# Minibinder edits against an adenosine deaminase domain-containing protein

Target, adenosine deaminase domain-containing protein: MHGYSKRQAHELKRVAHAGEEGPAPYIHEALDILHVDRIDHGNRCLDDPELVARLARSGMTLTLCPLSNLKLCVIDDMAHHPLKRMMESGLHVMVNSDDPAYFGGYLTDNYLAVAQALNLSRDDLAVLAKNSFRGSFLDEAAKARHMAAIDDYIAAYPG

Starting minibinder: SIRRTLPNLQAVAFASRVNDASEDGKRYTPIFDSDDENVPNLRDSDGKVTTYRLDEVSGEWHPLQ

Computed backbone of the complex, before any changes:
Amino acid sequence: MHGYSKRQAHELKRVAHAGEEGPAPYIHEALDILHVDRIDHGNRCLDDPELVARLARSGMTLTLCPLSNLKLCVIDDMAHHPLKRMMESGLHVMVNSDDPAYFGGYLTDNYLAVAQALNLSRDDLAVLAKNSFRGSFLDEAAKARHMAAIDDYIAAYPG
Amino acid sequence: SIRRTLPNLQAVAFASRVNDASEDGKRYTPIFDSDDENVPNLRDSDGKVTTYRLDEVSGEWHPLQ
């Protein structure tokens, strides 16, 4: 076998859907029993302030699908989507994509709908974009390069 | 505005991924424009512009030109 004795073995990443419609205890289960690396949805964490603090401290990435939330009546109006409150609480939220380079089509529609409805700033959009890389399963050096590219754009074009 | 910022961020993120994956020895920079088509245009270090379109089945971006 090559020089990849076992140090370079594939990392197994765990993702769980929790807290879209189900209550906050399901998010605790994902963390405590399943030991997930990322949570899909998780918006019901806002019902439990201690859980919010825990998620913020850990830097756990939560993926959100605003148009799906509206279509499935998880929310009744995009203006009531919890995304901005979650960001303000220090949570690492992103608009869902299985591929961090995948900006377009349905993903773009999600961004635009929630950004318009919640009046997100350009800095808010930059945070979301960086969180999509931060929450990806790319290696850490690649994440840092991609996030730095976003920071460089924001610095060069202050608005 | 959000209309300008979102496509520009998409282009930046995409160019960064292209540069990371590229093995052609070229450096790609995003082109910022106001077209609502929501497709990234990248300029390589030779000055050639490539337009990308999303393959909605695979979820992958492919060059058109």
């Amino acid at each position: 076998m090559h020089g990849y004795s076992k140090r370079q073995a594939h990392e197994l990443k765990r993702v769980a859907h929790a807290g879209e419609e189900g209550p906050a205890p399901y998010i605790h289960e994902a963390l405590d029993i399943l030991h997930v690396d990322r949570i899909d949805h998780g918006n019901r964490c806002l019902d439990d302030p201690e859980l919010v603090a825990r998620l913020a401290r850990s830097g756990m990435t939560l993926t959100l699908c605003p148009l799906s939330n509206l279509k499935l009546c998880v929310i009744d109006d995009m203006a009531h989507h919890p995304l901005k409150r979650m960001m303000e609480s220090g949570l690492h939220v992103m608009v869902n994509s299985d591929d961090p380079a995948y900006f377009g089509g349905y993903l773009t529609d999600n961004y635009l709908a929630v950004a318009q409805a919640l009046n997100l700033s350009r800095d808010d959009l930059a945070v979301l974009a960086k969180n999509s890389f931060r929450g990806s399963f790319l290696d850490e050096a690649a994440k840092a390069r991609h996030m730095a590219a976003i920071d460089d754009y924001i610095a060069a074009y202050p608005g | 505005s959000i209309r300008r910022t979102l496509p520009n961020l998409q282009a930046v993120a995409f160019a960064s991924r292209v540069n990371d994956a590229s093995e052609d020895g070229k450096r790609y920079t995003p082109i910022f424009d106001s077209d609502d088509e929501n497709v990234p245009n990248l300029r390589d270090s030779d000055g050639k512009v490539t337009t990308y379109r999303l393959d909605e089945v695979s979820g992958e971006w492919h060059p058109l030109q």

All structures and outcomes here were computed, and none was measured in an assay.

Mutant 1. Modelling suggested that p.Ala13Met may leave the binder about as potent as the current lead, the starting design. In the binder's first helix, Ala13 touched the target's Phe103 and Phe133. The longer methionine kept Phe133 but traded Phe103 for Ala129 and Ile150, an apparently even exchange of nonpolar contacts. The edit was not kept.

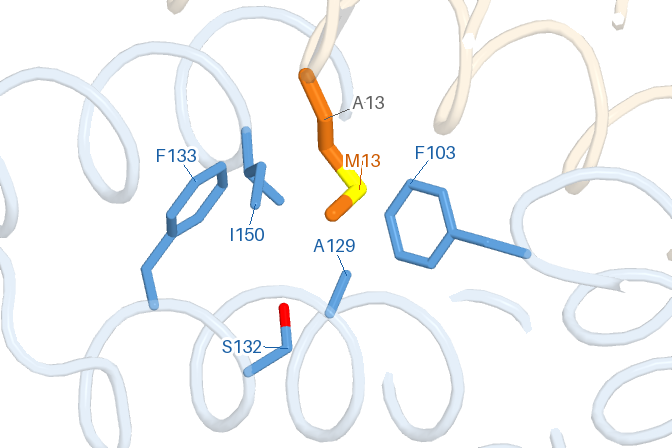
p.Ala13Met near target Phe103, Ala129, Phe133 and Ile150, with the old side chain gray, the new one orange and target residues blue. Only one of the repeated predictions is pictured each time, with dashes for its possible hydrogen bonds; some don't hold up in repeat predictions, and the text doesn't count them.

Mutant 2. Status of p.Asn8Ala with p.Ser16His: predicted affinity fell far below the current lead's. These first-helix residues had hydrogen-bonded to the target, Asn8 to Tyr153 and Ser16 to His146. Alanine cannot make such a side-chain bond, and histidine may crowd a space suited to serine. The binder could not be placed reliably, and either edit could have been responsible.

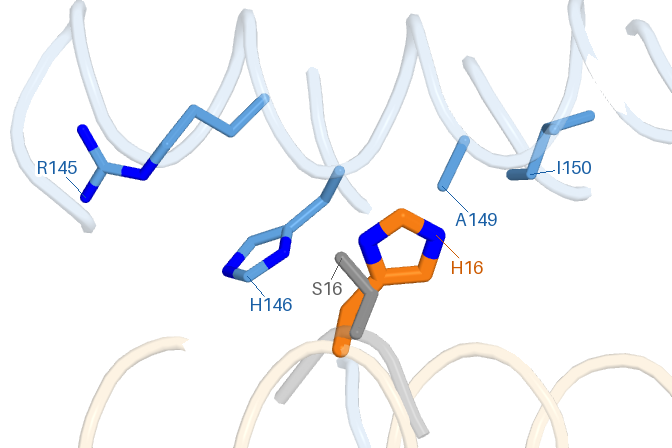
p.Ser16His, overlaid on the current lead's pose, near target Arg145, His146 and Ala149.

Mutant 3. When p.Val12Leu was modelled, the complex was greatly destabilized relative to the current lead. Val12, in the first helix, had rested against the target's helical Ala149 and Tyr153. Leucine is also nonpolar but reaches further, so the loss of a dependable pose suggested a tight limit on size or shape.

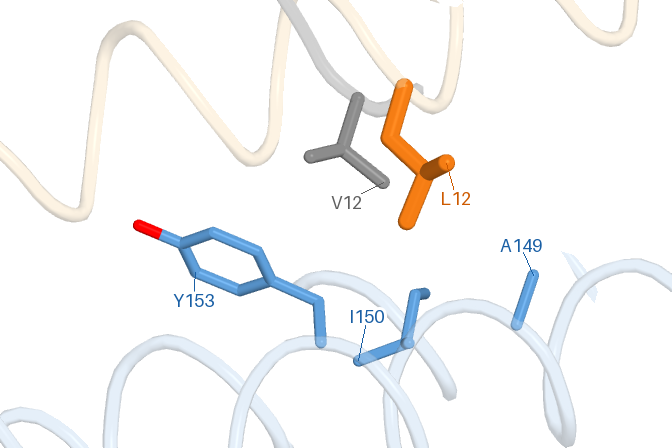
p.Val12Leu beside target Ala149, Ile150 and Tyr153.

Mutant 4. Note: p.Arg17Gly with p.Phe32Thr was expected to make the complex far weaker than the current lead's. Arg17, in the first helix, had formed a salt bridge with target Asp99 and lain against Ala101, Phe133, Leu138 and His146. The binder's loop residue Phe32 had met target Tyr153 and Tyr157. Both edits removed much side-chain surface, and glycine may also have loosened the helix. No clear binding mode emerged.

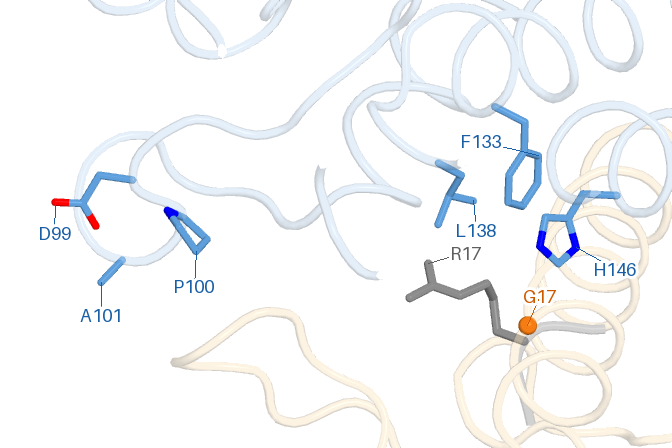
p.Arg17Gly near target Asp99, Phe133, Leu138 and His146.

Mutant 5. With p.Leu9Phe and p.Gly59Phe, the binder was predicted to rank far below the current lead. Leu9, in the first helix, had nestled against target Leu125 and Tyr153, while Gly59, in the second, only grazed target Tyr102. Either new ring might have been too bulky, but the pose was too uncertain to tell.

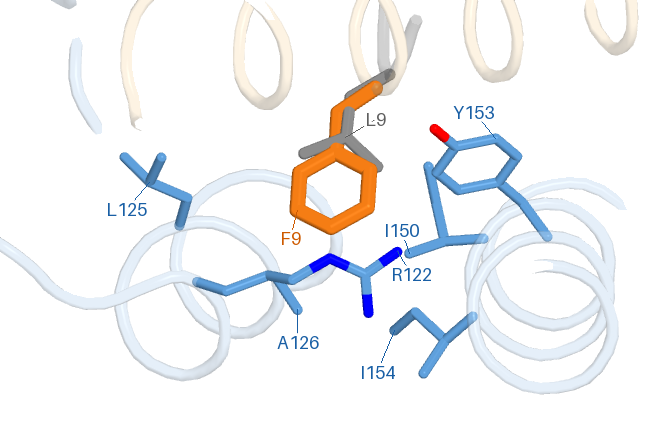
p.Leu9Phe among target Leu125, Ile150, Tyr153 and Ile154.

Mutant 6. By prediction, p.Asp20Glu may render the binder less potent than the current lead. This first-helix position kept its salt bridge to target Arg145 and its contact with His146. Elsewhere, binder Gln10 lost its packing against target Phe103 and gained some against Thr108. The contacts did not clearly explain the drop, but preserving the charge was evidently not enough.

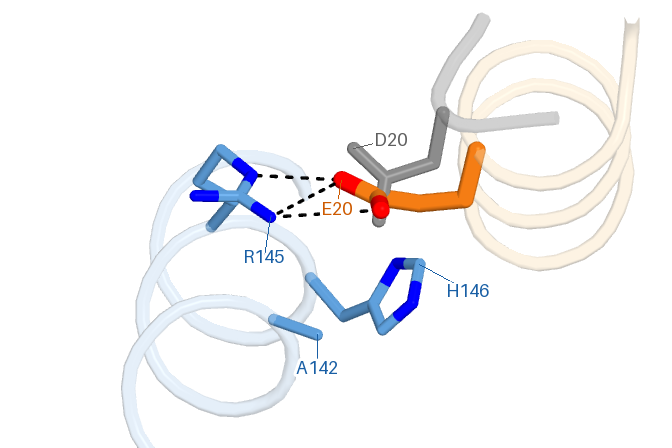
p.Asp20Glu facing target Arg145 and His146.

Mutant 7. Status of p.Leu6Asp: computed affinity was greatly diminished versus the current lead. Leu6, in the first helix, had covered the target's helical Tyr111 and Leu112. The mutant had no trustworthy pose, plausibly because a carboxylate is costly to bury against such a hydrophobic patch.

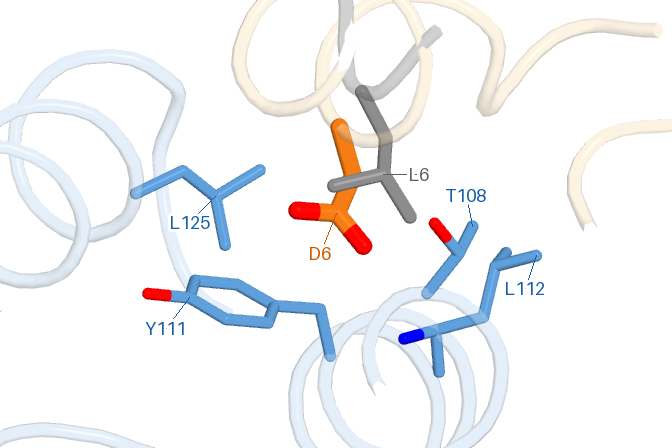
p.Leu6Asp near target Thr108, Tyr111, Leu112 and Leu125.

Mutant 8. When p.Arg4Lys and p.Arg17Pro were modelled together, the complex was far less stable than the current lead's, and its arrangement was unresolved. Binder Arg4 had only brushed target Gly159, and lysine preserved its charge. Proline was the likelier cause, since it removed the side chain that reached target Asp99, Phe133 and His146 and could distort the first helix. Neither edit was tested alone.

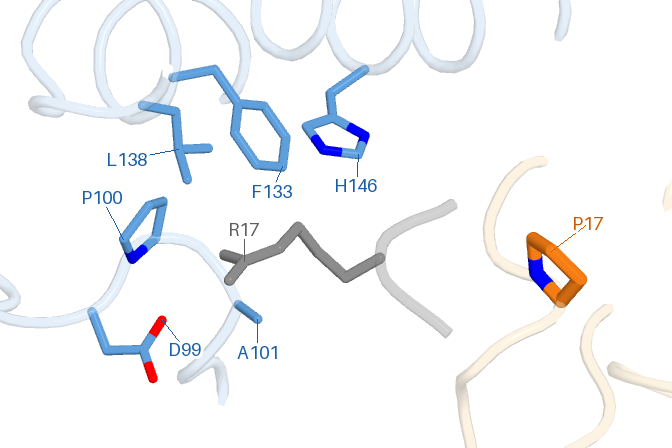
p.Arg17Pro, overlaid on the current lead's pose, near target Asp99, Phe133 and His146.

Mutant 9. Note: p.Pro40Ile was expected to strengthen the complex over the current lead. Neither residue at this position, in the binder's second strand, touched the target consistently. Binder Gln10 and Ala13 lost contact with target Phe103, and binder Leu54 with target Gly104, so the contacts did not explain the gain. Isoleucine suits a strand better than proline and may have steadied the fold. This mutant became the current lead.

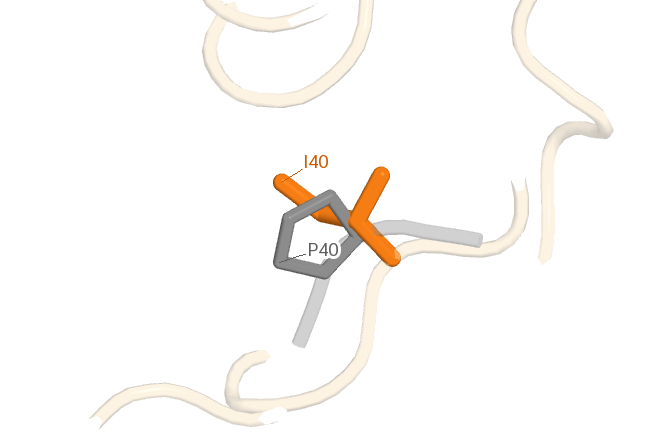
p.Pro40Ile, with no target residue close enough to be drawn.

Mutant 10. With p.Phe32Ile and p.Ser58Leu, the binder was predicted to rank above the current lead. Ile32 kept the loop's contacts with target Tyr153 and Tyr157. In the second helix, Leu58 reached target Leu107, whereas serine had made no lasting contact. Binder Trp61 also gained Leu107, and binder Arg17 picked up target Leu138 and His146. The added hydrophobic packing may have helped, though this mutant could not separate the edits. Both were carried forward in the new current lead.

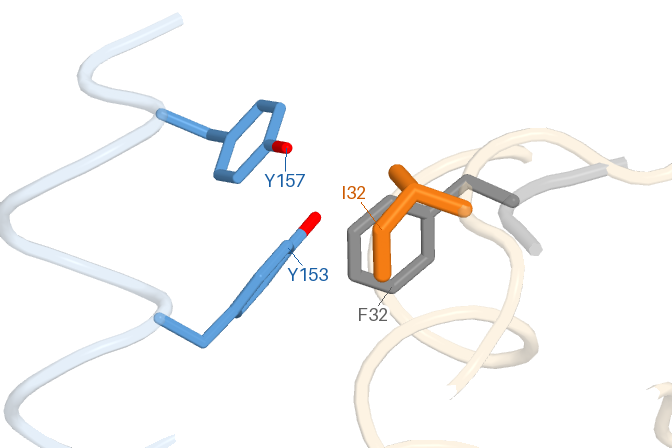
p.Phe32Ile against target Tyr153 and Tyr157.

Mutant 11. In the model, p.Asp20Glu with p.Ile32Val rendered the binder far less potent than the current lead. Glu20 kept the salt bridge to target Arg145 but lacked the hydrogen bond that Asp20 now made to His146. The smaller Val32 still touched both target tyrosines. The binder shifted, parting its Arg17, Trp61 and His62 from target Leu138, Leu107 and the Val95 backbone, respectively. Glutamate had already fared worse alone, so valine's share was unclear.

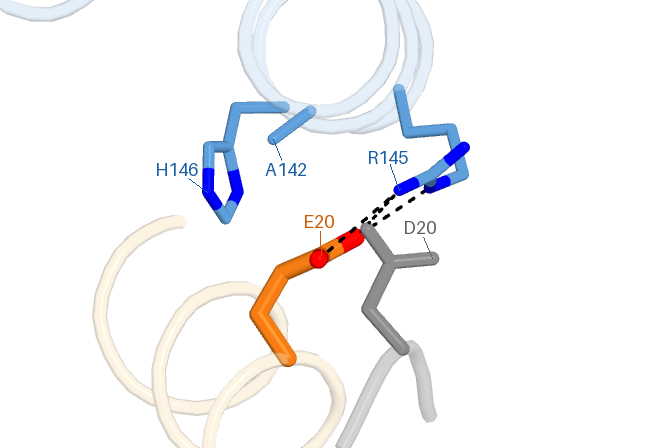
p.Asp20Glu near target Ala142, Arg145 and His146.

Mutant 12. Status of p.Leu6Asn with p.Ile32Ser: predicted affinity lay far below the current lead's. Binder Leu6 had contacted target Thr108, Tyr111 and Leu112, and binder Ile32 had contacted Tyr153 and Tyr157. No dependable pose remained. Polar side chains probably covered these largely nonpolar patches poorly, in keeping with mutant 7, though the two effects could not be separated.

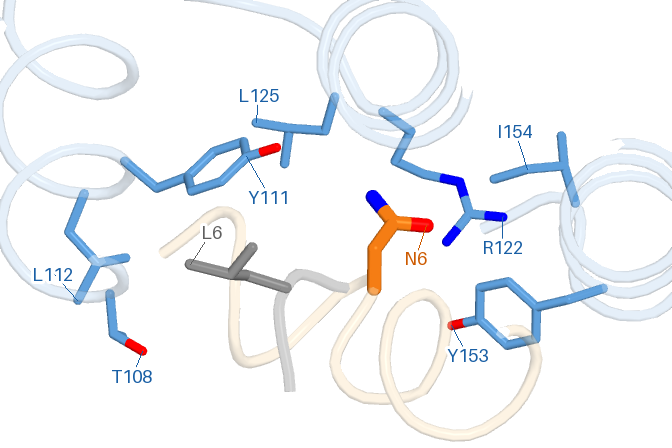
p.Leu6Asn, overlaid on the current lead's pose, near target Thr108, Tyr111 and Leu112.

Mutant 13. When p.Leu9Thr and p.Leu64Ala were modelled, the complex was severely destabilized relative to the current lead. The shorter Thr9 kept target Tyr153 but lost Leu125. In the binder's C-terminal loop, Leu64 had lain against target Arg38, Met94 and Ser136, none of which alanine held. The binder moved, losing its contacts from Leu58 and Trp61 to target Leu107 and from His62 to the Val95 backbone. Both positions may have needed leucine's reach.

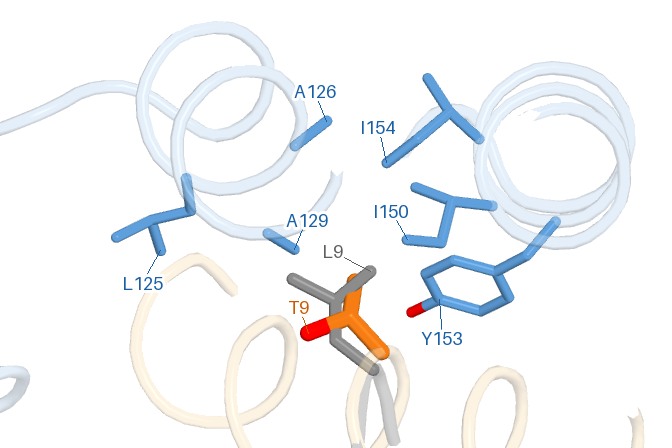
p.Leu9Thr near target Leu125, Ile150 and Tyr153.

Mutant 14. Note: p.Ala13Asp with p.Asp20Ser was expected to weaken the complex greatly compared with the current lead. The first edit put a charge where binder Ala13 had met the ring of target Phe133. The second removed the carboxylate that had paired with target Arg145 and hydrogen-bonded to His146. Either might explain why the binder could no longer be placed with confidence.

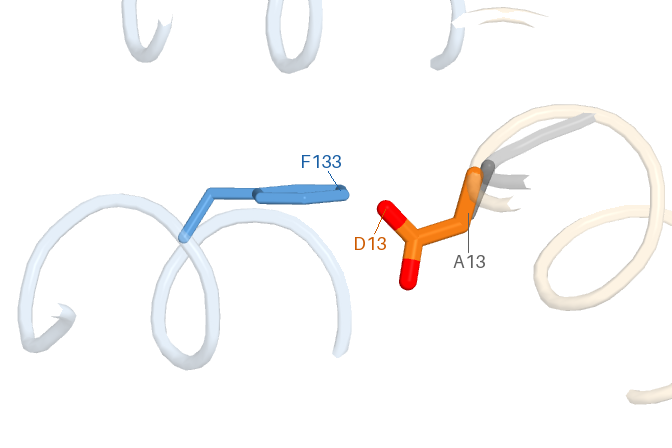
p.Ala13Asp, overlaid on the current lead's pose, beside target Phe133.

Mutant 15. With p.Asn8Arg, the binder was predicted to rank far below the current lead. Arginine still touched target Tyr153 but lost the hydrogen bond. The pose changed, separating binder Arg17 from target Leu138, and binder Leu58 and Trp61 from target Leu107. This lone edit suggested that the short amide of Asn8 helped position the first helix.

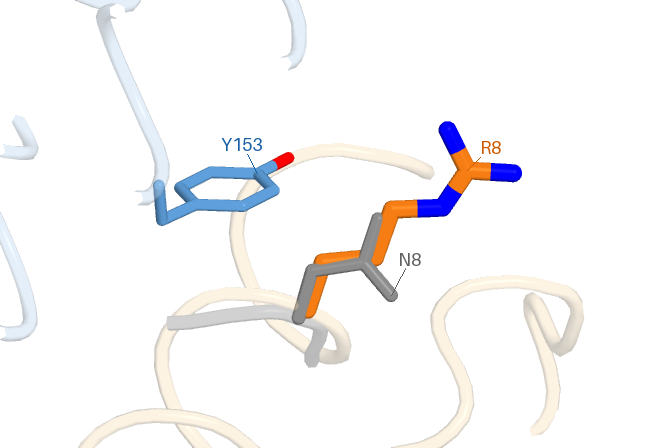
p.Asn8Arg beside target Tyr153.

Mutant 16. Modelling indicated that the reversion p.Ile32Phe may render the binder less potent than the current lead. The ring still met target Tyr153 and Tyr157, but the binder shifted and its Glu37 approached the like-charged target Asp109. Contacts from binder Arg17 to target Leu138, and from binder Leu58 and Trp61 to target Leu107, disappeared. Isoleucine thus seemed to contribute in its own right, perhaps by letting the rest of the binder seat properly.

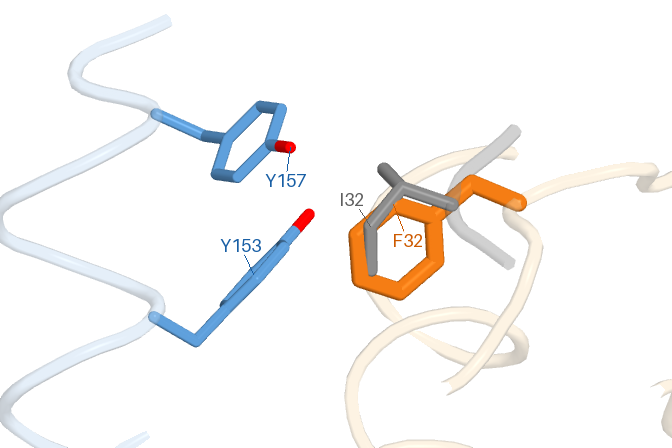
p.Ile32Phe against target Tyr153 and Tyr157.

Mutant 17. Status of p.Arg17Met with p.Leu64Met: computed affinity was diminished versus the current lead. Met17 kept target Phe133 and His146 but lost Leu138, while Met64 held none of leucine's contacts. The binder shifted away from target Leu107 and the Val95 backbone. Hydrophobicity alone seemed insufficient at position 64, although either edit could have caused the drop.

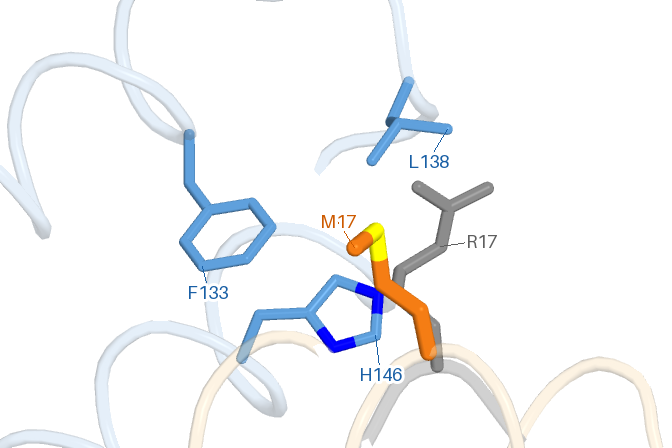
p.Arg17Met near target Phe133, Leu138 and His146.

The best design overall was mutant 10, carrying p.Phe32Ile, p.Pro40Ile and p.Ser58Leu. It was predicted to bind far better than the starting design, with a confidently modelled interface.

Final minibinder: SIRRTLPNLQAVAFASRVNDASEDGKRYTPIIDSDDENVINLRDSDGKVTTYRLDEVLGEWHPLQ

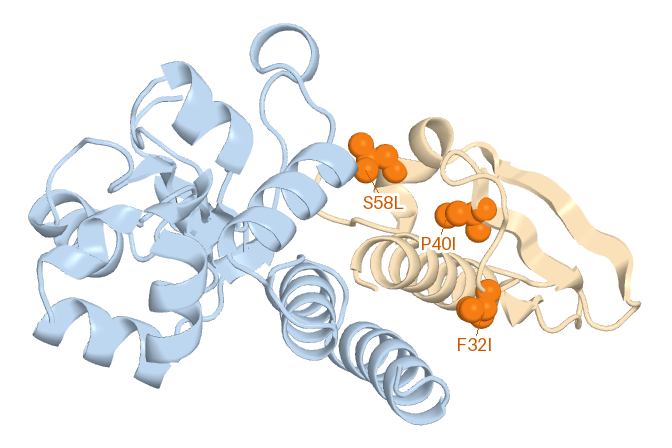
The final complex, with the target pale blue, the binder pale orange and side chains that differ from the start as orange spheres.

For this target, the predictions favored a binder helix with closely fitted nonpolar side chains: Leu6 against target Tyr111 and Leu112, Leu9 against Leu125 and Tyr153, and Val12 against Ala149 and Tyr153. Binder position 13 accepted alanine or methionine beside target Phe133. Binder Ile2 and Thr5 also contacted target Leu125 but were never varied. The favored polar residues were short: Asn8 bonded to target Tyr153, Ser16 to His146, and Asp20 to Arg145 and His146. The long Arg17 lay across target Phe133, Leu138 and His146. Support for Leu9, Ser16 and Arg17 came only from paired edits.

Beyond that helix, the predictions favored binder Ile32 against target Tyr153 and Tyr157, and Ile40 in the binder's strand. The best model also had binder Leu58 and Trp61 on target Leu107, His62 bonded to the target's Val95 backbone, and Leu64 against target Met94, though none of these was tested alone. The predictions argued against charge on the hydrophobic patches, extra length at binder positions 8, 12 and 20, and an aromatic ring at 32, and less directly against glycine or proline within the first helix.